# Side-chain recognition between a minibinder and Gar1

Gar1 is a protein of the H/ACA RNA-protein complex, which converts uridine to pseudouridine in RNA. The target here was Gar1 from Sulfolobaceae, possibly a single domain of it, and its partner was a 94-residue minibinder.

Target sequence: MTPIKIIRFGNFQKIVLKDKWLLKIENNINYVKQDPIGKIVLDEKRNRLGKVLDIIGNINNPYALVMPFPNVKPSKEVYLEIPEHRGKRK

Starting binder sequence: SERERRFRRNAENVLLLLEFIRRRFPGARFLYEEDIRAIRAVLTNPDFDEGPIVVDIEHRGQEYALLLDLDTGMLWVLHEEDGVARIEIVDLRQ

Backbone model:
Amino acid sequence: MTPIKIIRFGNFQKIVLKDKWLLKIENNINYVKQDPIGKIVLDEKRNRLGKVLDIIGNINNPYALVMPFPNVKPSKEVYLEIPEHRGKRK
Amino acid sequence: SERERRFRRNAENVLLLLEFIRRRFPGARFLYEEDIRAIRAVLTNPDFDEGPIVVDIEHRGQEYALLLDLDTGMLWVLHEEDGVARIEIVDLRQ
Repeated sequence: MTPIKIIRFGNFQKIVLKDKWLLKIENNINYVKQDPIGKIVLDEKRNRLGKVLDIIGNINNPYALVMPFPNVKPSKEVYLEIPEHRGKRK
Repeated sequence: SERERRFRRNAENVLLLLEFIRRRFPGARFLYEEDIRAIRAVLTNPDFDEGPIVVDIEHRGQEYALLLDLDTGMLWVLHEEDGVARIEIVDLRQ
């Protein structure tokens, strides 16, 4: 079983390019060390919402572009799923 | 005042965005009326403080999303190519 860390990521802002979500995200996350690209985003109930495609904006006003899974509705608050890499016994 | 300086800066950056669109995407159309209303609000309402400005346009059959940081004039130009998001960063104030 892979241990998973869940952190608050940000808030839904707008749909762009017809089907992608733009999120205003927390600027207190070290995105160099915690690369969110490709990671899963969740709602408050840990339902899977979609994947992070990219991070844009400046360090003080960061945004994330997210591809939602099919038939998923936006959630006001969005969380980031961070898998840990150290084996299964954690 | 700070309110007047912020309004002038935001309006200048939106005008630079419009000039950029005319030059880079000649003949492009805005896909959504709400984006046009947001642009007009920045230009006409000193109390409008909703950023970033995000507009969707179409040019020659290709859709682009343009995200403008009103504070800095930095612009992210997004489009989809074969299911992959492509991103160009433009400093409108240069």

The site on Gar1 spanned several strands and adjoining loops. It offered nonpolar surface at Val16, Leu17, Leu22, Ile56, Tyr63 and Leu65, charges at Lys14, Lys18, Asp19, Lys20 and Asp54, and a polar loop bearing Asn58 and Asn61. All structures and binding effects described here were computed rather than measured.

## 1. Aspartate 35 to leucine

The variant containing this mutation was predicted to bind more loosely than the starting design, which was kept. Asp35, in the binder's second helix, had formed a salt bridge with target Lys14. Leucine could offer no such charge pairing, a plausible cause, although the variant could not be placed reliably on Gar1.

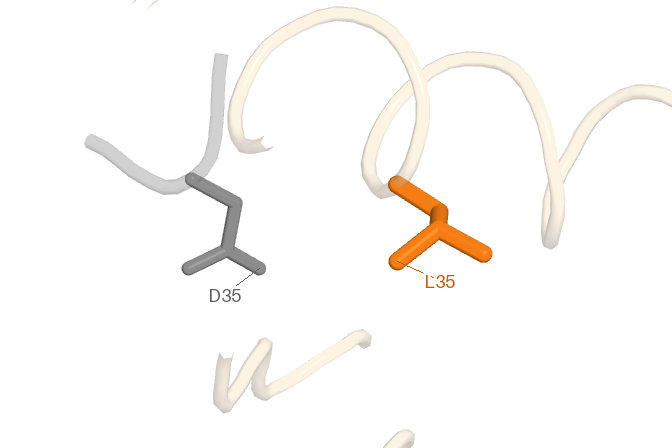
Aspartate 35 to leucine, with the old binder laid onto the new pose, the old side chain gray and the new orange; no target residue, otherwise blue, is near enough to appear. Here and below, any dashes link polar atoms that lie close in one sampled model; the description keeps to bonds found in a majority of the models.

## 2. Alanine 65 to isoleucine and tryptophan 76 to phenylalanine

When both mutations were introduced, the computed verdict was severe impairment. Binder Ala65 had rested against target Val16 and Leu17, and binder Trp76 against target Ile56 and Gly57. Crowding at the first position or lost surface at the second might have been responsible, but no dependable structure emerged.

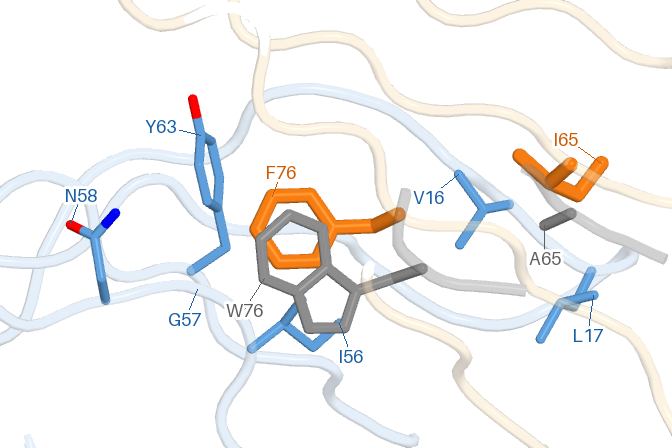
Alanine 65 to isoleucine and tryptophan 76 to phenylalanine, with target Val16, Leu17, Ile56 and Gly57.

## 3. Aspartate 71 to isoleucine

This mutation had essentially no effect on predicted binding and was not retained. Either side chain in this binder loop only grazed target Asn61, which probably explained the tolerance.

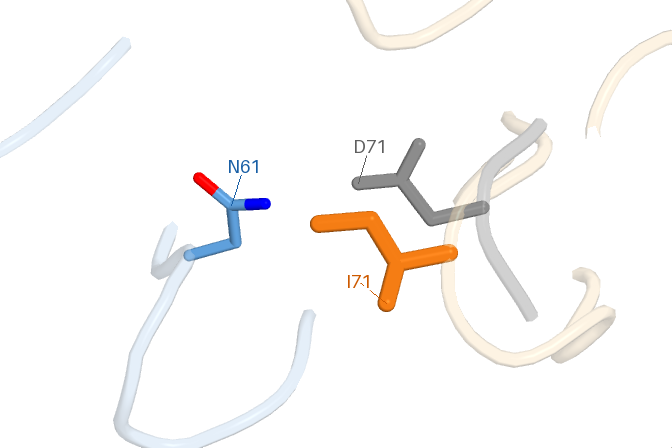
Aspartate 71 to isoleucine, beside target Asn61.

## 4. Valine 54 to glutamate

With glutamate in place, predicted binding rose sharply, and this variant became the best design so far. Val54, on the binder's first strand, had touched target Lys14 and made a backbone hydrogen bond to it. Glu54 lay against target Lys14 and Leu22 and formed a salt bridge with the lysine, suggesting that it supplied both packing surface and a complementary charge.

The surroundings adjusted too. Binder Pro52 reached target Asn61, and binder Leu67 and Leu78 met target Ile56, while binder Ala65 and Leu67 left target Leu17 and Leu22, respectively.

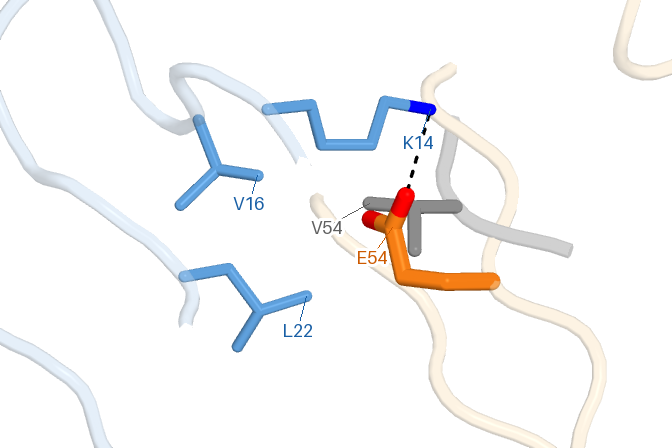
Valine 54 to glutamate, with target Lys14, Val16 and Leu22.

## 5. Aspartate 56 to serine

Modelled binding stayed level, and the best design so far was unchanged. Binder Asp56 had formed another salt bridge with target Lys14, whereas serine merely brushed target Val16, and binder Ala65 regained target Leu17. With other acidic groups serving Lys14, this one was apparently dispensable.

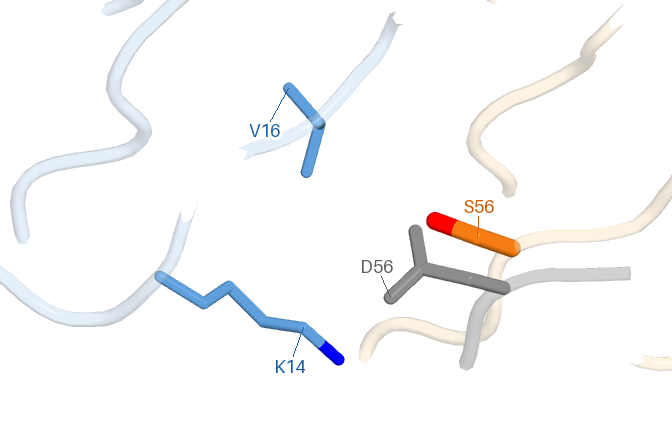
Aspartate 56 to serine, with target Lys14 and Val16.

## 6. Aspartate 35 to glutamine and aspartate 69 to asparagine

Predicted affinity for this variant was badly compromised. Binder Asp35 had paired with target Lys14, and binder Asp69 had lain against target Asn58. Both mutations exchanged a charge for a neutral amide, but their effects could not be separated, and the bound arrangement was uncertain.

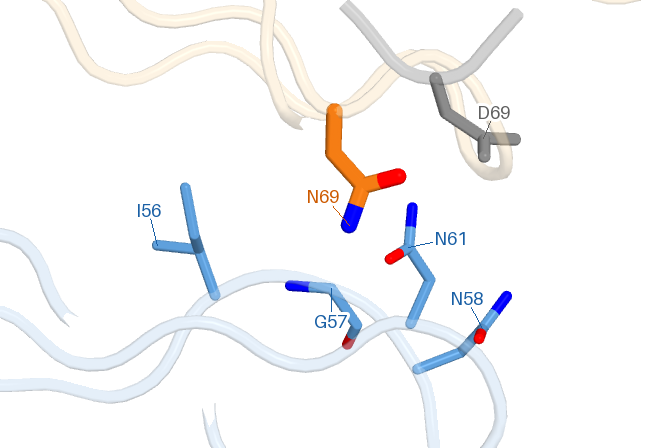
Aspartate 69 to asparagine, with target Ile56, Gly57, Asn58 and Asn61.

## 7. Aspartate 69 to serine

The variant containing this serine was predicted to bind far more loosely. Asp69, on the binder's second strand, had contacted target Asn58, and serine made a hydrogen bond to the same residue. The contacts did not explain the loss, though the result hinted that aspartate's charge or shape mattered.

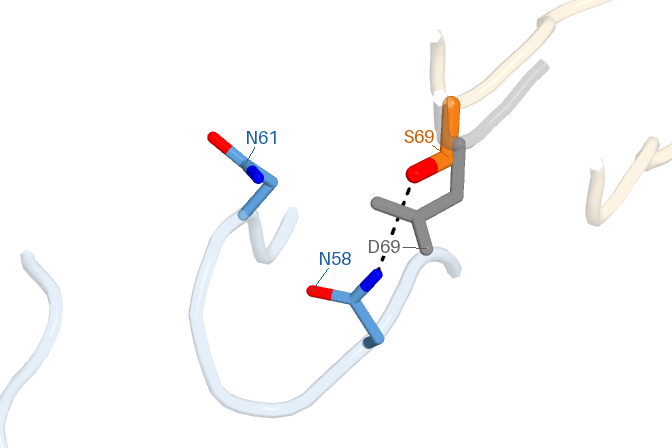
Aspartate 69 to serine, with target Asn58 and Asn61.

## 8. Aspartate 56 to glycine and glutamate 63 to aspartate

When this pair was introduced, the computed result was impaired binding. The binder sat differently on Gar1, and neither new residue held a lasting contact, so the salt bridge from binder Asp56 to target Lys14 and the packing of binder Glu63 against target Lys18 disappeared. Since serine had been tolerated at position 56, glycine's flexibility within a strand or the shorter reach of Asp63 seemed likelier causes than the missing bridge.

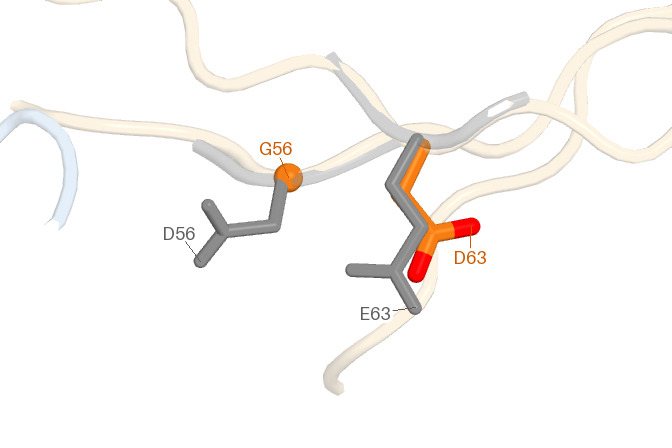
Aspartate 56 to glycine and glutamate 63 to aspartate, with the old binder laid onto the new pose and no target residue near enough to appear.

## 9. Isoleucine 87 to phenylalanine

This mutation left predicted binding about the same and was not carried forward. From the binder's fourth strand, both side chains lay against target Asp54 and Ile56, so the larger ring apparently added nothing useful.

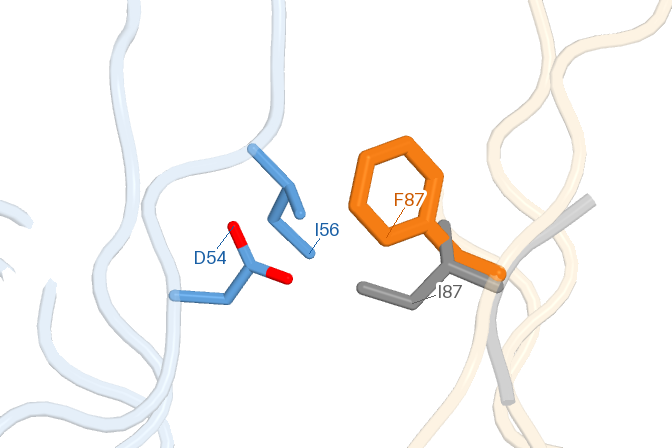
Isoleucine 87 to phenylalanine, with target Asp54 and Ile56.

## 10. Tryptophan 76 to lysine

With lysine in place, the binder was expected to hold the target less well. Trp76, on its third strand, had covered target Ile56 and Gly57. In an altered binding arrangement, Lys76 instead touched target Leu17 and Leu65 and formed a salt bridge with target Asp54. The new ion pair seemed a poor substitute for a broad ring lying over the glycine.

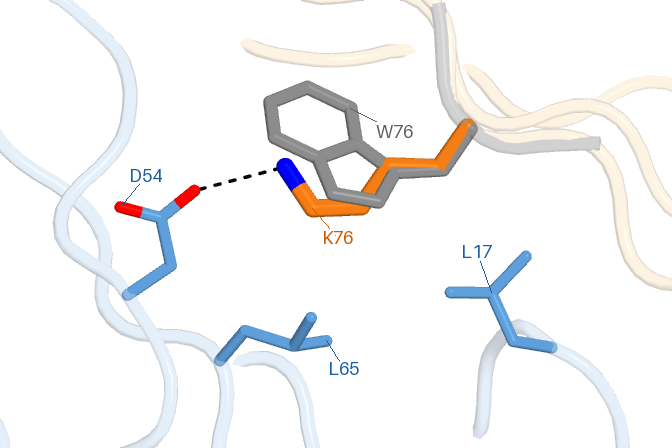
Tryptophan 76 to lysine, with the old binder laid onto the new pose, beside target Leu17, Asp54 and Leu65.

## 11. Alanine 85 to valine

With valine in place, computed binding rose, and the mutation joined Glu54 in the best design so far. Ala85, on the binder's fourth strand, had scarcely reached target Lys20 and Leu65. Valine nestled against target Leu17 and Leu65, and binder Ala65 recovered its contact with Leu17. The two extra methyl groups probably filled spare room beside the leucines.

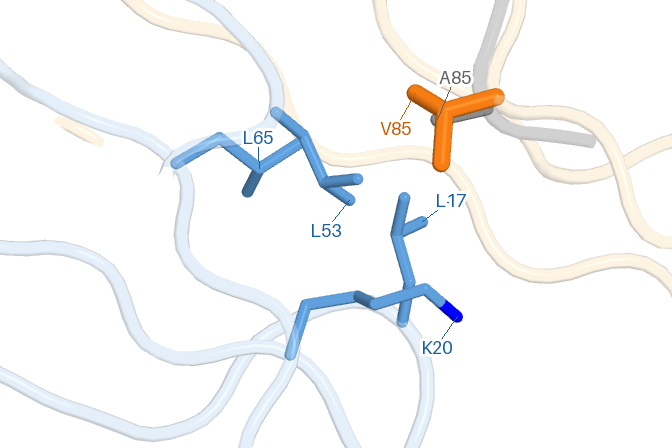
Alanine 85 to valine, with target Leu17, Lys20, Leu53 and Leu65.

## 12. Aspartate 69 to lysine

Predicted affinity was severely compromised by this charge reversal. Binder Asp69 had both touched and hydrogen-bonded to target Asn58, whereas the lysine variant gave no trustworthy complex. The result again suggested a preference for a short acidic side chain.

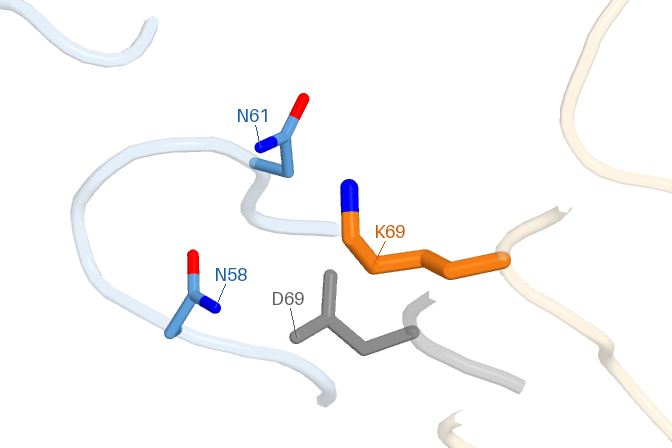
Aspartate 69 to lysine, with target Asn58 and Asn61.

## 13. Asparagine 10 to arginine and glutamate 54 to valine

The variant containing both mutations was predicted to bind more loosely. Position 10, in the binder's first helix, made no persistent target contact in either form. Binder Val54 still touched target Lys14 and Leu22 and made a backbone hydrogen bond to the lysine, but the salt bridge was gone. Binder Pro52 left target Asn61, and binder Leu67 shifted from target Ile56 to Leu22. This largely reversed variant 4, making position 54 the likelier cause.

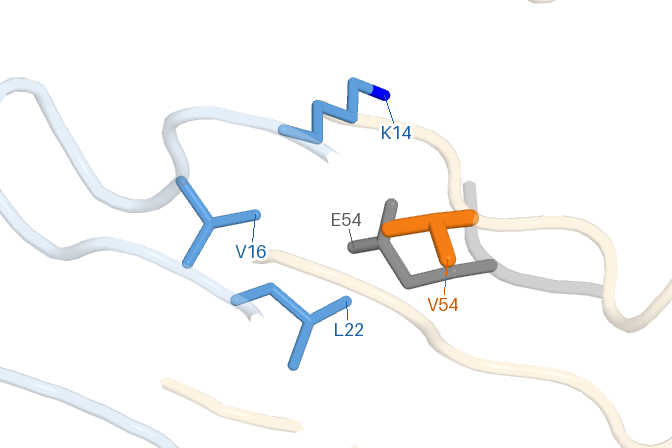
Glutamate 54 to valine, with target Lys14, Val16 and Leu22.

## 14. Tryptophan 76 to valine and isoleucine 87 to asparagine

When both were introduced, the modelled outcome was a large impairment. Binder Val76 lost the tryptophan's contacts with target Ile56 and Gly57, and binder Leu78 parted from target Leu65. Binder Asn87 replaced packing against target Asp54 with a hydrogen bond. Reduced nonpolar coverage was a reasonable explanation, consistent with variant 10, although neither mutation was tested alone.

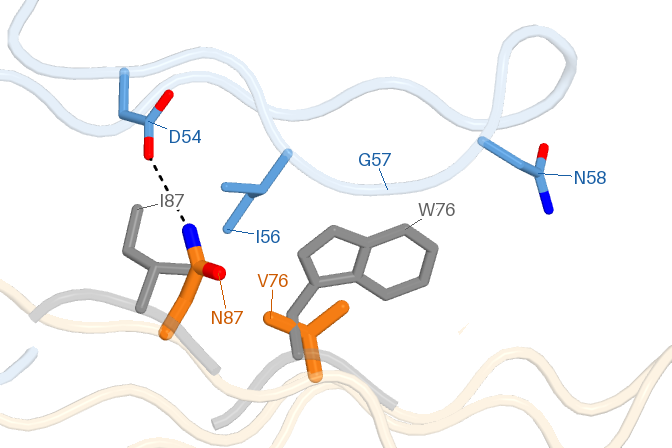
Tryptophan 76 to valine and isoleucine 87 to asparagine, with target Asp54, Ile56, Gly57 and Asn58.

## 15. Proline 52 to serine and aspartate 56 to serine

Together these mutations improved predicted binding, and both entered the best design so far. Binder Pro52 had rested against target Asn61 and Tyr63. Serine, which unlike proline can donate a hydrogen bond, formed one with Asn61 while keeping the tyrosine contact. Binder Ser56 gave up the salt bridge to target Lys14 and only skimmed target Val16, against which binder Glu54 now packed. The neutral result of variant 5 pointed toward Ser52 as the source of the gain, but that mutation was never examined alone.

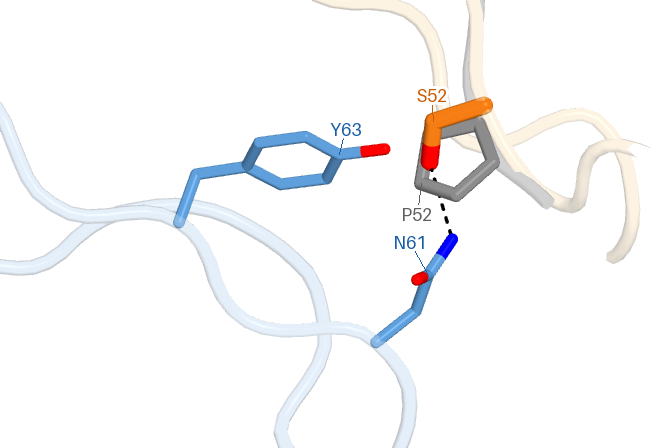
Proline 52 to serine, with target Asn61 and Tyr63.

## 16. Glycine 51 to proline and isoleucine 87 to threonine

With this pair in place, the binder was expected to bind about as well as before, and neither mutation was kept. Pro51, in a binder loop, settled against target Asn61, which glycine had hardly reached. Binder Thr87 traded packing against target Asp54 for a hydrogen bond. The two effects may have been small or may have cancelled.

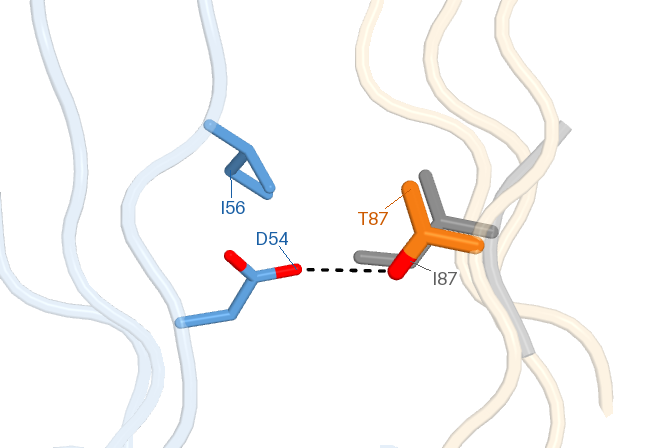
Isoleucine 87 to threonine, with target Asp54 and Ile56.

## 17. Leucine 67 to glutamate

With glutamate at this position, predicted binding fell steeply. Leu67, on the binder's second strand, had contacted target Ile56 and Tyr63, and glutamate kept only the tyrosine. Binder Ser52 and Glu54 both formed hydrogen bonds to that tyrosine, while Ser52 lost its bond to target Asn61 and Glu54 lost its packing and salt bridge with target Lys14. A charge on this nonpolar patch apparently disturbed the neighboring polar pairs as well.

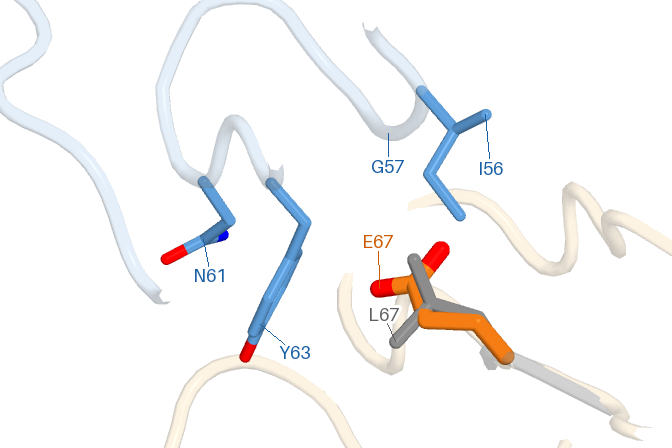
Leucine 67 to glutamate, with target Ile56, Gly57, Asn61 and Tyr63.

## What the predictions favored

The best design overall was variant 15, which carried Ser52, Glu54, Ser56 and Val85. It was predicted to bind far better than the starting design, and its interface was modelled with confidence.

Final binder sequence: SERERRFRRNAENVLLLLEFIRRRFPGARFLYEEDIRAIRAVLTNPDFDEGSIEVSIEHRGQEYALLLDLDTGMLWVLHEEDGVVRIEIVDLRQ

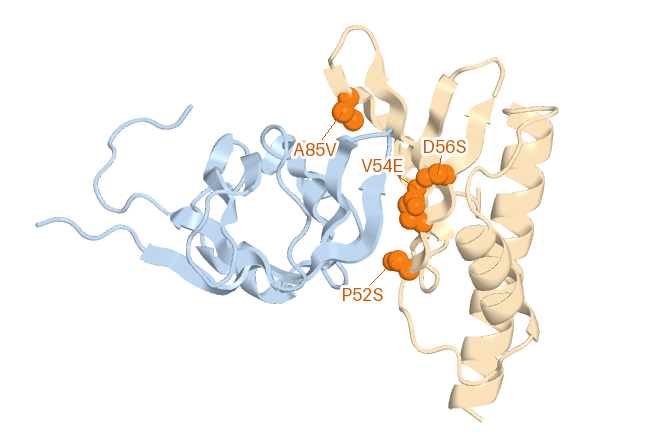
The whole final complex, with Gar1 pale blue, the binder pale orange and the side chains that differ from the start as orange spheres.

The predictions favored acidic side chains around target Lys14, particularly binder Glu54 and Asp35, which Glu34 joined in the final model. They also favored nonpolar coverage from the binder's strands: leucine at 67 against target Ile56 and Tyr63, tryptophan at 76 over target Ile56 and Gly57, and valine at 85 against target Leu17 and Leu65. At the target's polar loop, the preferred binder residues were aspartate at 69 beside Asn58 and, in combination with Ser56, serine at 52 beside Asn61.

Binder positions 71 and 87 allowed some variation without predicted benefit. The changes to avoid were removing the acid at binder positions 35, 54 or 69 and placing a charge at 67 or 76. Enlarging binder Ala65, shrinking Trp76, shortening Glu63 and putting glycine at 56 were also suspect, though each was tried only alongside another mutation.